Changes to a nanobody directed at a DUF1971 domain protein

Target, a DUF1971 domain-containing protein from Erythrobacteraceae: MSEARLKTYRQIGPFDETSLPAGLLAEHRLKPGTWGRLEMIAGAVMLVWDDEAGGRERLSAGDIARIPPQRPHHLEPEGPFTLSIAFQRPA

Starting nanobody: QVQLQESGGGLVQAGGSLRLSCKASGIIFSIYDMTWYRQAPGKERELVALITDGGAIKTVDSVKGRFTISRDNVQNTVYLEMNNLKPEDTAVYYCNAFDLEDFESYWGQGTQVTVSS

Computed backbone of the complex, before any changes:
Amino acid sequence: MSEARLKTYRQIGPFDETSLPAGLLAEHRLKPGTWGRLEMIAGAVMLVWDDEAGGRERLSAGDIARIPPQRPHHLEPEGPFTLSIAFQRPA
Amino acid sequence: QVQLQESGGGLVQAGGSLRLSCKASGIIFSIYDMTWYRQAPGKERELVALITDGGAIKTVDSVKGRFTISRDNVQNTVYLEMNNLKPEDTAVYYCNAFDLEDFESYWGQGTQVTVSS
């Protein structure tokens, strides 16, 4: 599924270090059929992939990350930040 | 609709132990992140421990090594095992269930924990 064919069905945020849902800071995954679009507004966080493939992506202001369904991950903040999250599904 | 009922609070001497339980009423307990918060009089509510729907755990530094969160998806219950309790742990403890994708949050009524010196 290409990103161009996803439609947002829910937008949450913006969040800062005091308002971010705590579950995002521990390994979690999106439900089947749901993509996440994480948009960094200010500051930086590390997006950490918790599956066998692994990987870490540093996200800073202006960066956008796409999170596929069911792939385990968590965020590690790197100081003050602001970010927003959209949940998407195929159009 | 998820409804949460905490139990297991009470009065305990410093150094003692308590086990809090939070039983959920509802049919999809396994998809919720479960969190214990606490609030002492005159203070802000603070996160104590979290267990995600997948079983990942986060515990705040002030209780690390003393408190353990766990969940039982068959019994629809989340637990907080509290050991080596200190007077500063005195608070009302609240159970929270959170579903990120539906942005739904539910709170229990709280259970009082009082630790005497």

The target site runs from Pro21 through a short helix (Ala22 to Leu25) into a loop bearing Glu27, Leu30 and Lys31, with Arg10, Ile12 and Phe87 on nearby strands. The nanobody meets it with its CDR2 and CDR3 loops. Numbering is sequential along each chain.

All verdicts on binding are computed from predicted structures, with nothing measured. Each variant is made from and compared with the baseline, the best design so far. Changed residues always belong to the nanobody, and their contact partners to the target.

Variant 1 changes Thr52 to Asp, and Lys58, Leu100 and Asp102 each to Ser. Thr52 hydrogen-bonds to the Glu27 backbone, Lys58 rests against Leu25, Leu100 sits among Ile12, Pro21, Leu24 and Phe87, and Asp102 grazes Arg10. The variant comes out far behind in the prediction, with no reliable placement on the target. Serine probably covers the hydrophobic patch poorly, although any of the changes could contribute.

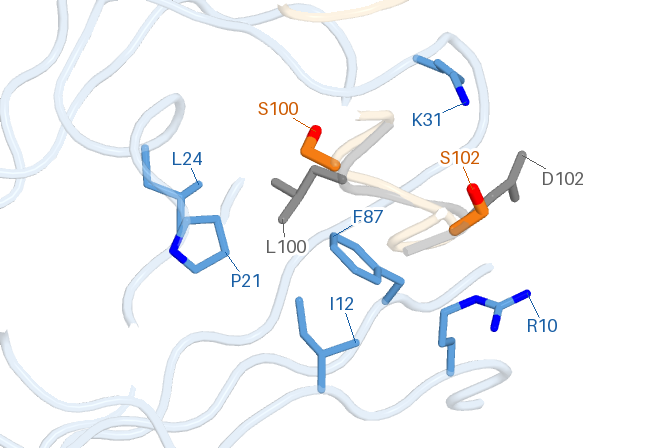
Leu100 to Ser and Asp102 to Ser, overlaid on the earlier pose, with old side chains gray, new ones orange, and target residues including Arg10, Pro21 and Phe87 blue. These views use one predicted model apiece and draw its polar contacts as dashes; the text counts only contacts that most of the models share.

Variant 2 changes Lys58 to Tyr in CDR2 and Phe103 to Asn in CDR3. The lysine touches Leu25, and the phenylalanine lies against Ile12 and Phe15. The modelled interface deteriorates sharply, leaving the new contacts uncertain. Replacing a ring with a small amide beside nonpolar target residues is a plausible cause.

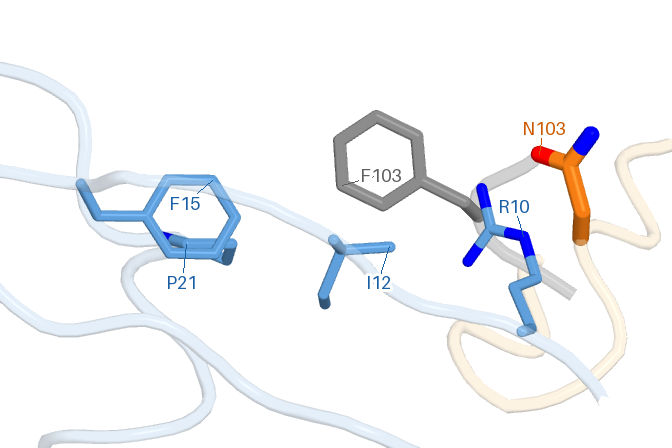
Phe103 to Asn beside target Ile12 and Phe15.

Variant 3 changes Phe98 to Trp and Asp102 to Glu, both in CDR3. Phe98 leans on Pro21, while Asp102 only brushes Arg10. This is a poorer predicted binder, without a dependable pose. Both side chains keep their character but grow, so crowding at one of them is possible.

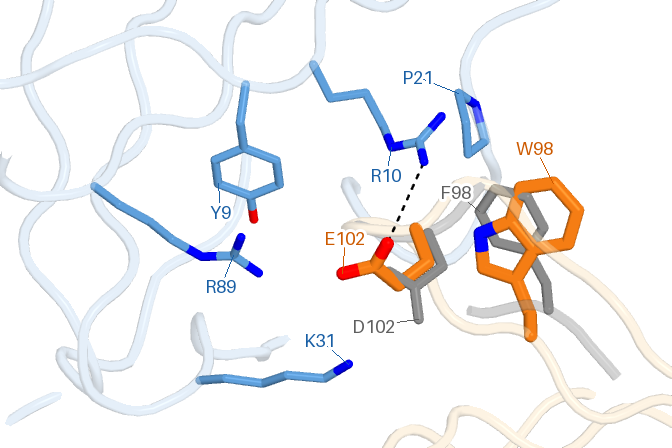
Asp102 to Glu and Phe98 to Trp, with target Arg10, Pro21 and Lys31.

Variant 4 changes Ile31 to Leu, Asp33 to Asn, Ala56 to Trp and Phe98 to Trp. The first two, in CDR1, skim Lys31 and Gly23 respectively; Ala56 meets Ala26 and Glu27, and Phe98 meets Pro21. In the prediction it falls far behind and finds no clear position. Tryptophan may be too bulky at either site.

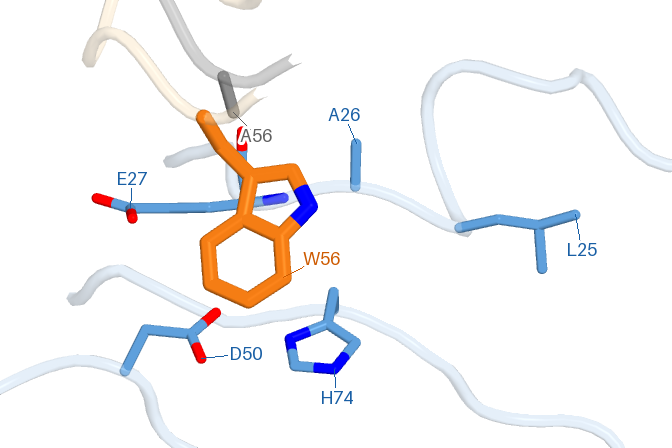
Ala56 to Trp near target Leu25, Ala26 and Glu27.

Variant 5 changes Lys58 to Tyr and Ser105 to Asn. Lys58 contacts Leu25, whereas Ser105 in CDR3 has no consistent partner. The variant comes out ahead in the prediction and becomes the baseline. Tyr58 still lies against Leu25, and Asn105 stays unengaged. Elsewhere, nanobody Thr52 loses its hydrogen bond to Glu27, and nanobody Glu101 loses contact with Thr34. A ring may cover Leu25 better than flexible lysine, though its effect is not isolated. Asn103 now looks the likelier liability in variant 2.

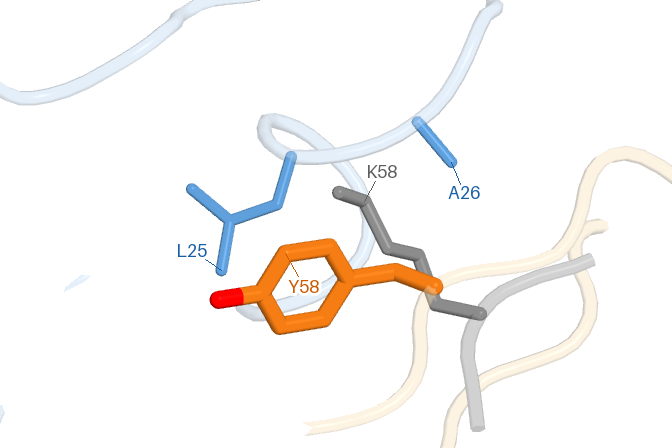
Lys58 to Tyr beside target Leu25 and Ala26.

Variant 6 changes Leu100 to Ile and Phe103 to Asn. In the baseline, Leu100 touches Pro21, Leu24 and Phe87, and Phe103 covers Ile12 and Phe15. The result is a much poorer predicted binder that cannot be placed reliably. Since isoleucine remains hydrophobic, suspicion again falls on the lost ring.

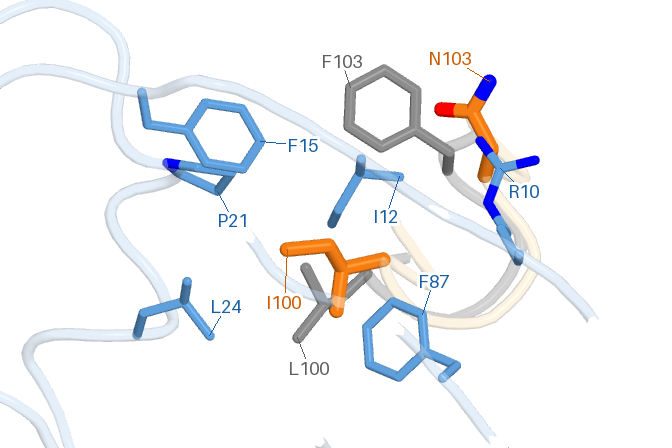
Leu100 to Ile and Phe103 to Asn, with target Ile12, Phe15, Leu24 and Phe87.

Variant 7 changes Tyr58 to His, Phe98 to Pro, Asp99 to Asn and Glu101 to Ile. Tyr58 touches Leu25, Phe98 touches Pro21, and Asp99 forms a salt bridge with Lys31. Glu101 nestles against Leu30, Lys31 and Phe87, hydrogen-bonding to the Lys31 backbone and, through its own backbone, to Arg10. The modelled interface deteriorates greatly, and no clear arrangement emerges. Removing both acids near Lys31 probably hurts, and proline may also distort CDR3.

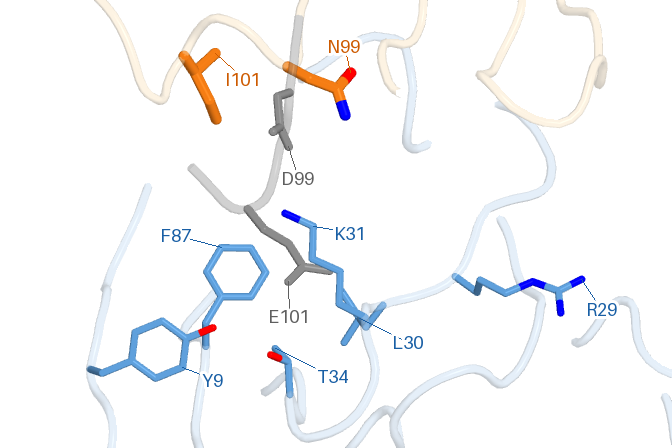
Glu101 to Ile and Asp99 to Asn, overlaid on the earlier pose, with target Leu30, Lys31 and Phe87.

Variant 8 changes Tyr58 to Phe and Phe98 to Val, altering the rings that contact Leu25 and Pro21 respectively. It comes out far behind in the prediction, with an uncertain pose. The contacts do not reveal whether the missing hydroxyl or the smaller, branched valine matters more.

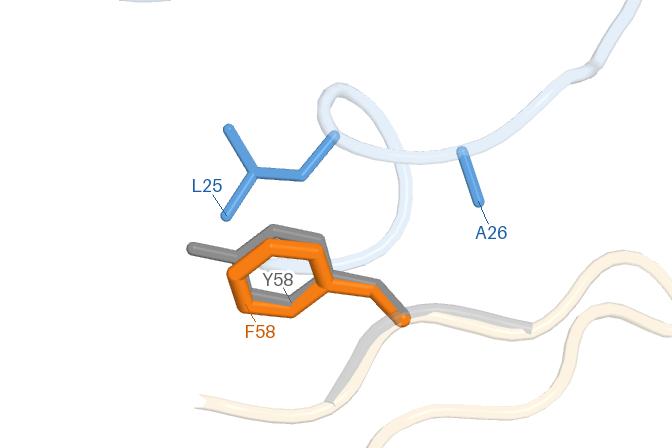
Tyr58 to Phe, overlaid on the earlier pose, beside target Leu25 and Ala26.

Variant 9 changes Leu50 to Ser and Glu101 to Met. Leu50 in CDR2 meets the helix at Ala22 and Gly23, while Glu101 engages Arg10, Leu30, Lys31 and Phe87. Predicted binding is much poorer, and the new contacts are unresolved. Methionine has the reach of glutamate but lacks its carboxylate, so a lost hydrogen bond may be responsible, as may reduced packing by serine.

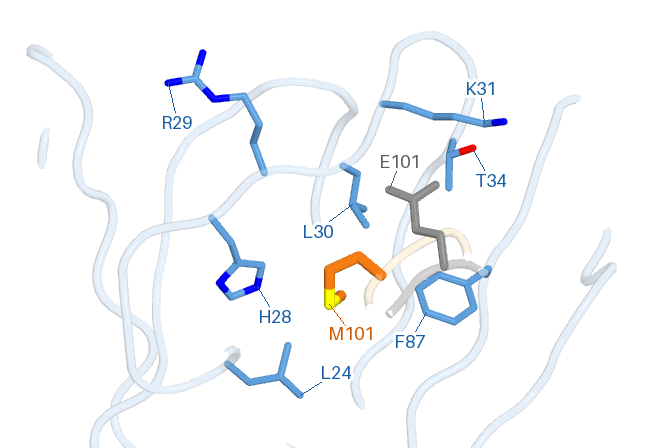
Glu101 to Met among target Leu30, Lys31, Thr34 and Phe87.

Variant 10 changes Tyr58 to Gly, Glu101 to Asp, Asp102 to Glu and Phe103 to Leu. Tyr58 covers Leu25, Glu101 holds the Lys31 backbone, Asp102 now forms a salt bridge with Lys31, and Phe103 meets Ile12 and Phe15. The prediction puts this variant far behind, without a settled placement. Aspartate may be too short at position 101, but the loss of both rings could equally explain it.

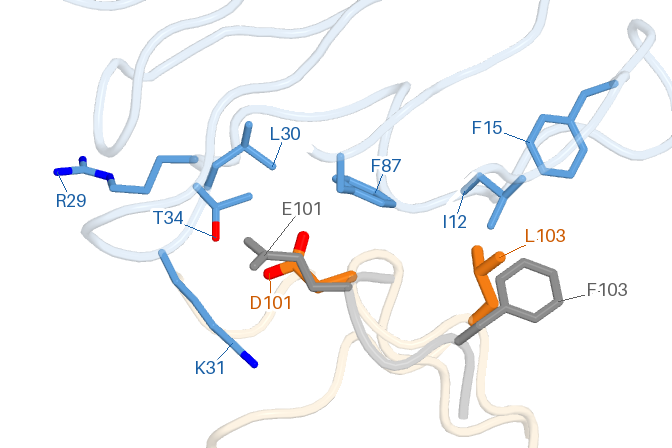
Glu101 to Asp and Phe103 to Leu, overlaid on the earlier pose, with target Ile12, Phe15 and Lys31.

Variant 11 changes Phe98 to Gln and Phe103 to Asn. The first ring rests on Pro21, the second on Ile12 and Phe15. The modelled interface deteriorates severely and yields no trustworthy contacts. Every variant with Asn103 has fallen far behind, suggesting that this position needs nonpolar bulk.

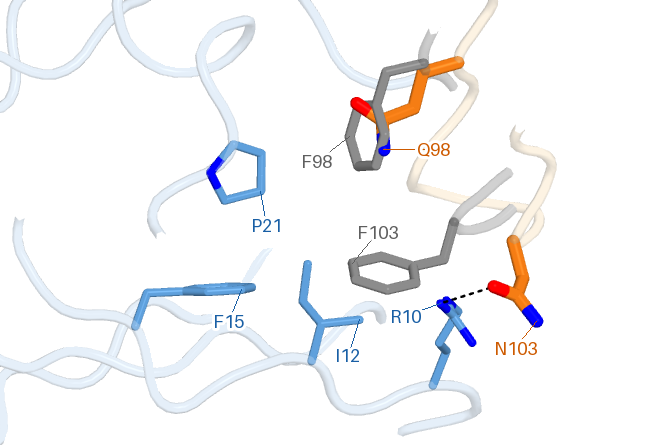
Phe103 to Asn and Phe98 to Gln, with target Ile12, Phe15 and Pro21.

Variant 12 changes Ala56 to Tyr, Asp99 to Leu, Glu101 to Ile and Asp102 to Gln. Ala56 touches Glu27, both aspartates pair with Lys31, and Glu101 bonds to that lysine's backbone. This is a far poorer predicted binder, with no dependable orientation. Stripping CDR3 of its acids probably spoils its match to the target's positively charged Arg10 and Lys31, and tyrosine may add crowding.

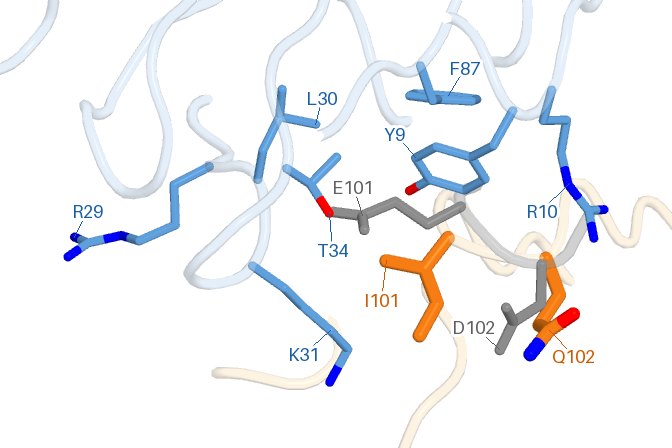
Glu101 to Ile and Asp102 to Gln near target Arg10, Leu30 and Lys31.

Variant 13 changes Asp53 to Lys, Phe98 to Gln, Leu100 to Ile and Asp102 to Glu. Asp53 in CDR2 has no regular partner, Phe98 meets Pro21, Leu100 meets Pro21, Leu24 and Phe87, and Asp102 pairs with Lys31. The modelled interface improves, and all four changes enter the baseline. Ile100 and Glu102 keep their predecessors' contacts, Lys53 remains unengaged, and Gln98 only grazes Pro21 and Ala22. Nanobody Phe103 loses Phe15. These contacts do not explain the gain, though a subtler fit of CDR3 might.

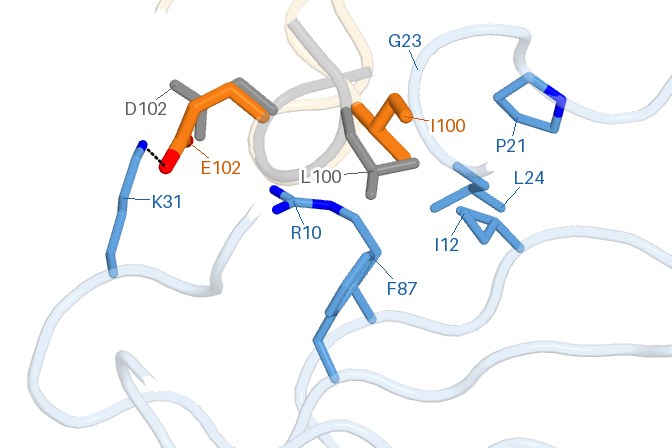
Leu100 to Ile and Asp102 to Glu, with target Pro21, Leu24, Lys31 and Phe87.

Variant 14 changes Ile100 back to Leu and Glu102 back to Asp. Ile100 contacts Pro21, Leu24 and Phe87, and Glu102 pairs with Lys31. The variant comes out far behind in the prediction. Asp102 keeps the salt bridge, but Leu100 retains only Pro21, which points to lost hydrophobic packing without separating the two changes. Leucine reaches Leu24 and Phe87 in earlier baselines, so any advantage of isoleucine probably depends on its neighbours.

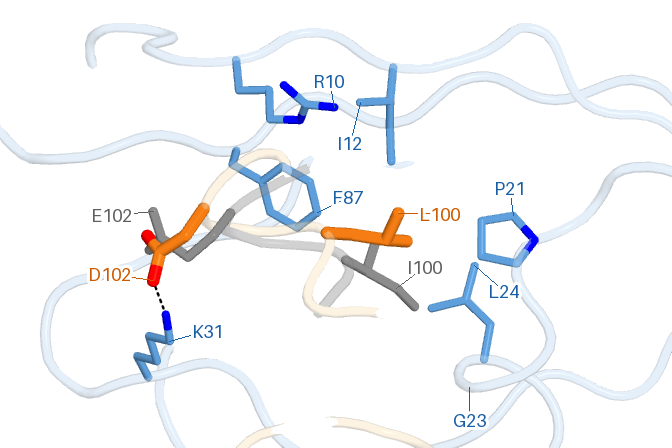
Ile100 to Leu and Glu102 to Asp, with target Pro21, Leu24, Lys31 and Phe87.

Variant 15 changes Asp33 to Leu, Thr35 to Tyr, Tyr58 to Val and Asp99 to Asn. In CDR1, Asp33 brushes Gly23 and Thr35 sits against Ala22; Tyr58 covers Leu25, and Asp99 pairs with Lys31. A much poorer predicted binder results, with no clear pose. Larger residues may crowd the target helix, while the other changes remove a ring and a charge.

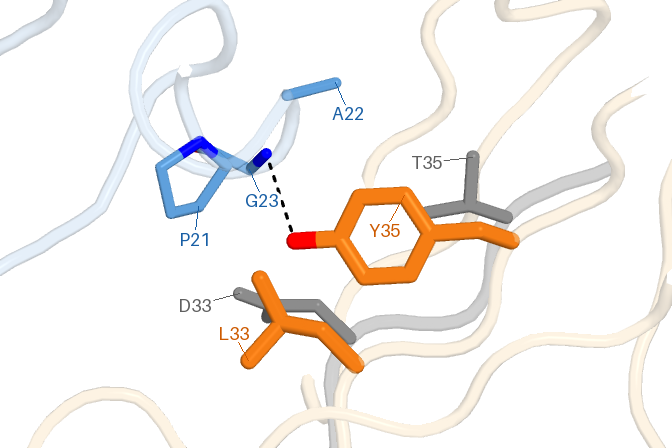
Thr35 to Tyr and Asp33 to Leu beside target Pro21, Ala22 and Gly23.

Variant 16 changes Leu50 to Thr and Ala56 to Pro, both in CDR2. Leu50 touches Ala22 and Gly23, and Ala56 touches Ala26 and Glu27. It comes out ahead in the prediction, and both changes are kept. Thr50 retains only Ala22 and Pro56 only Glu27, but nanobody Thr52, Tyr58 and Gln98 gain packing against Gly23, Ala26 and Pro21 respectively. A smaller side chain and a stiffer loop may together let the nanobody settle closer to the helix.

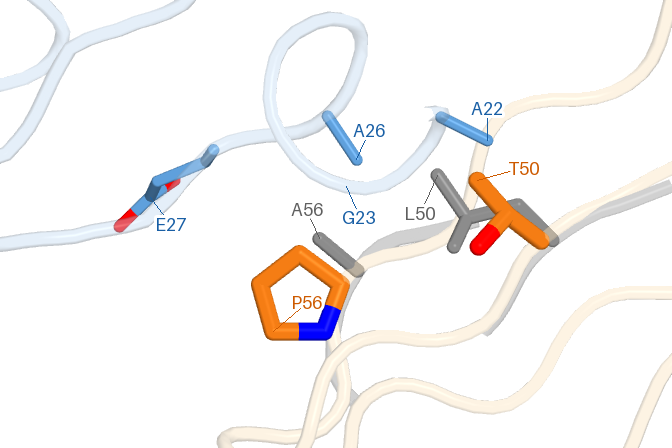
Leu50 to Thr and Ala56 to Pro, with target Ala22, Gly23, Ala26 and Glu27.

Variant 16 is the best design overall, with a confidently modelled interface and a predicted standing far ahead of the start. It carries forward Thr50, Lys53, Pro56, Tyr58, Gln98, Ile100, Glu102 and Asn105.

Final nanobody: QVQLQESGGGLVQAGGSLRLSCKASGIIFSIYDMTWYRQAPGKERELVATITKGGPIYTVDSVKGRFTISRDNVQNTVYLEMNNLKPEDTAVYYCNAQDIEEFENYWGQGTQVTVSS

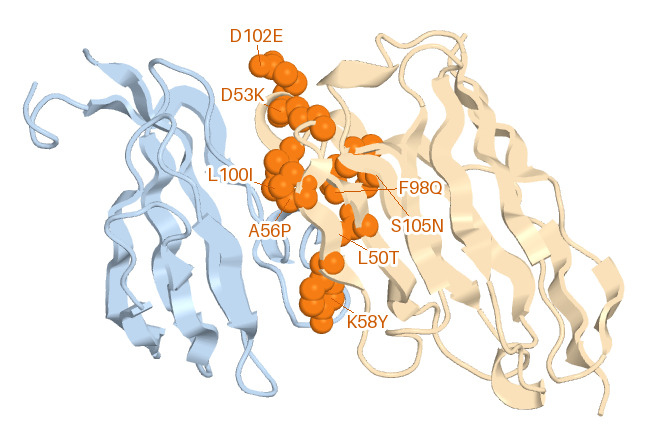
The whole final complex, with the target pale blue, the nanobody pale orange, and side chains that differ from the start as orange spheres.

Against this target, the predictions favor a CDR3 that alternates hydrophobic and acidic side chains. Nanobody Ile100 covers target Pro21 and Leu24, and Phe103 covers target Ile12. Glu101 lies against target Leu30, Lys31 and Phe87 and makes backbone-mediated hydrogen bonds with Arg10 and Lys31, while Glu102 forms salt bridges with those same basic residues. Around the target helix, the predictions favor tyrosine at nanobody position 58, over Leu25 and Ala26, and compact residues at 35, 50, 52 and 56. Framework Leu47 also meets target Ala22, and glutamine suffices at 98 beside target Pro21.

The predictions disfavor small polar residues at nanobody positions 100 and 103, replacement of Glu101, removal of the CDR3 acids, large aromatics at 35 or 56, and tryptophan at 98. Because every variant combines changes, these preferences are inferences, best supported in the combinations tested.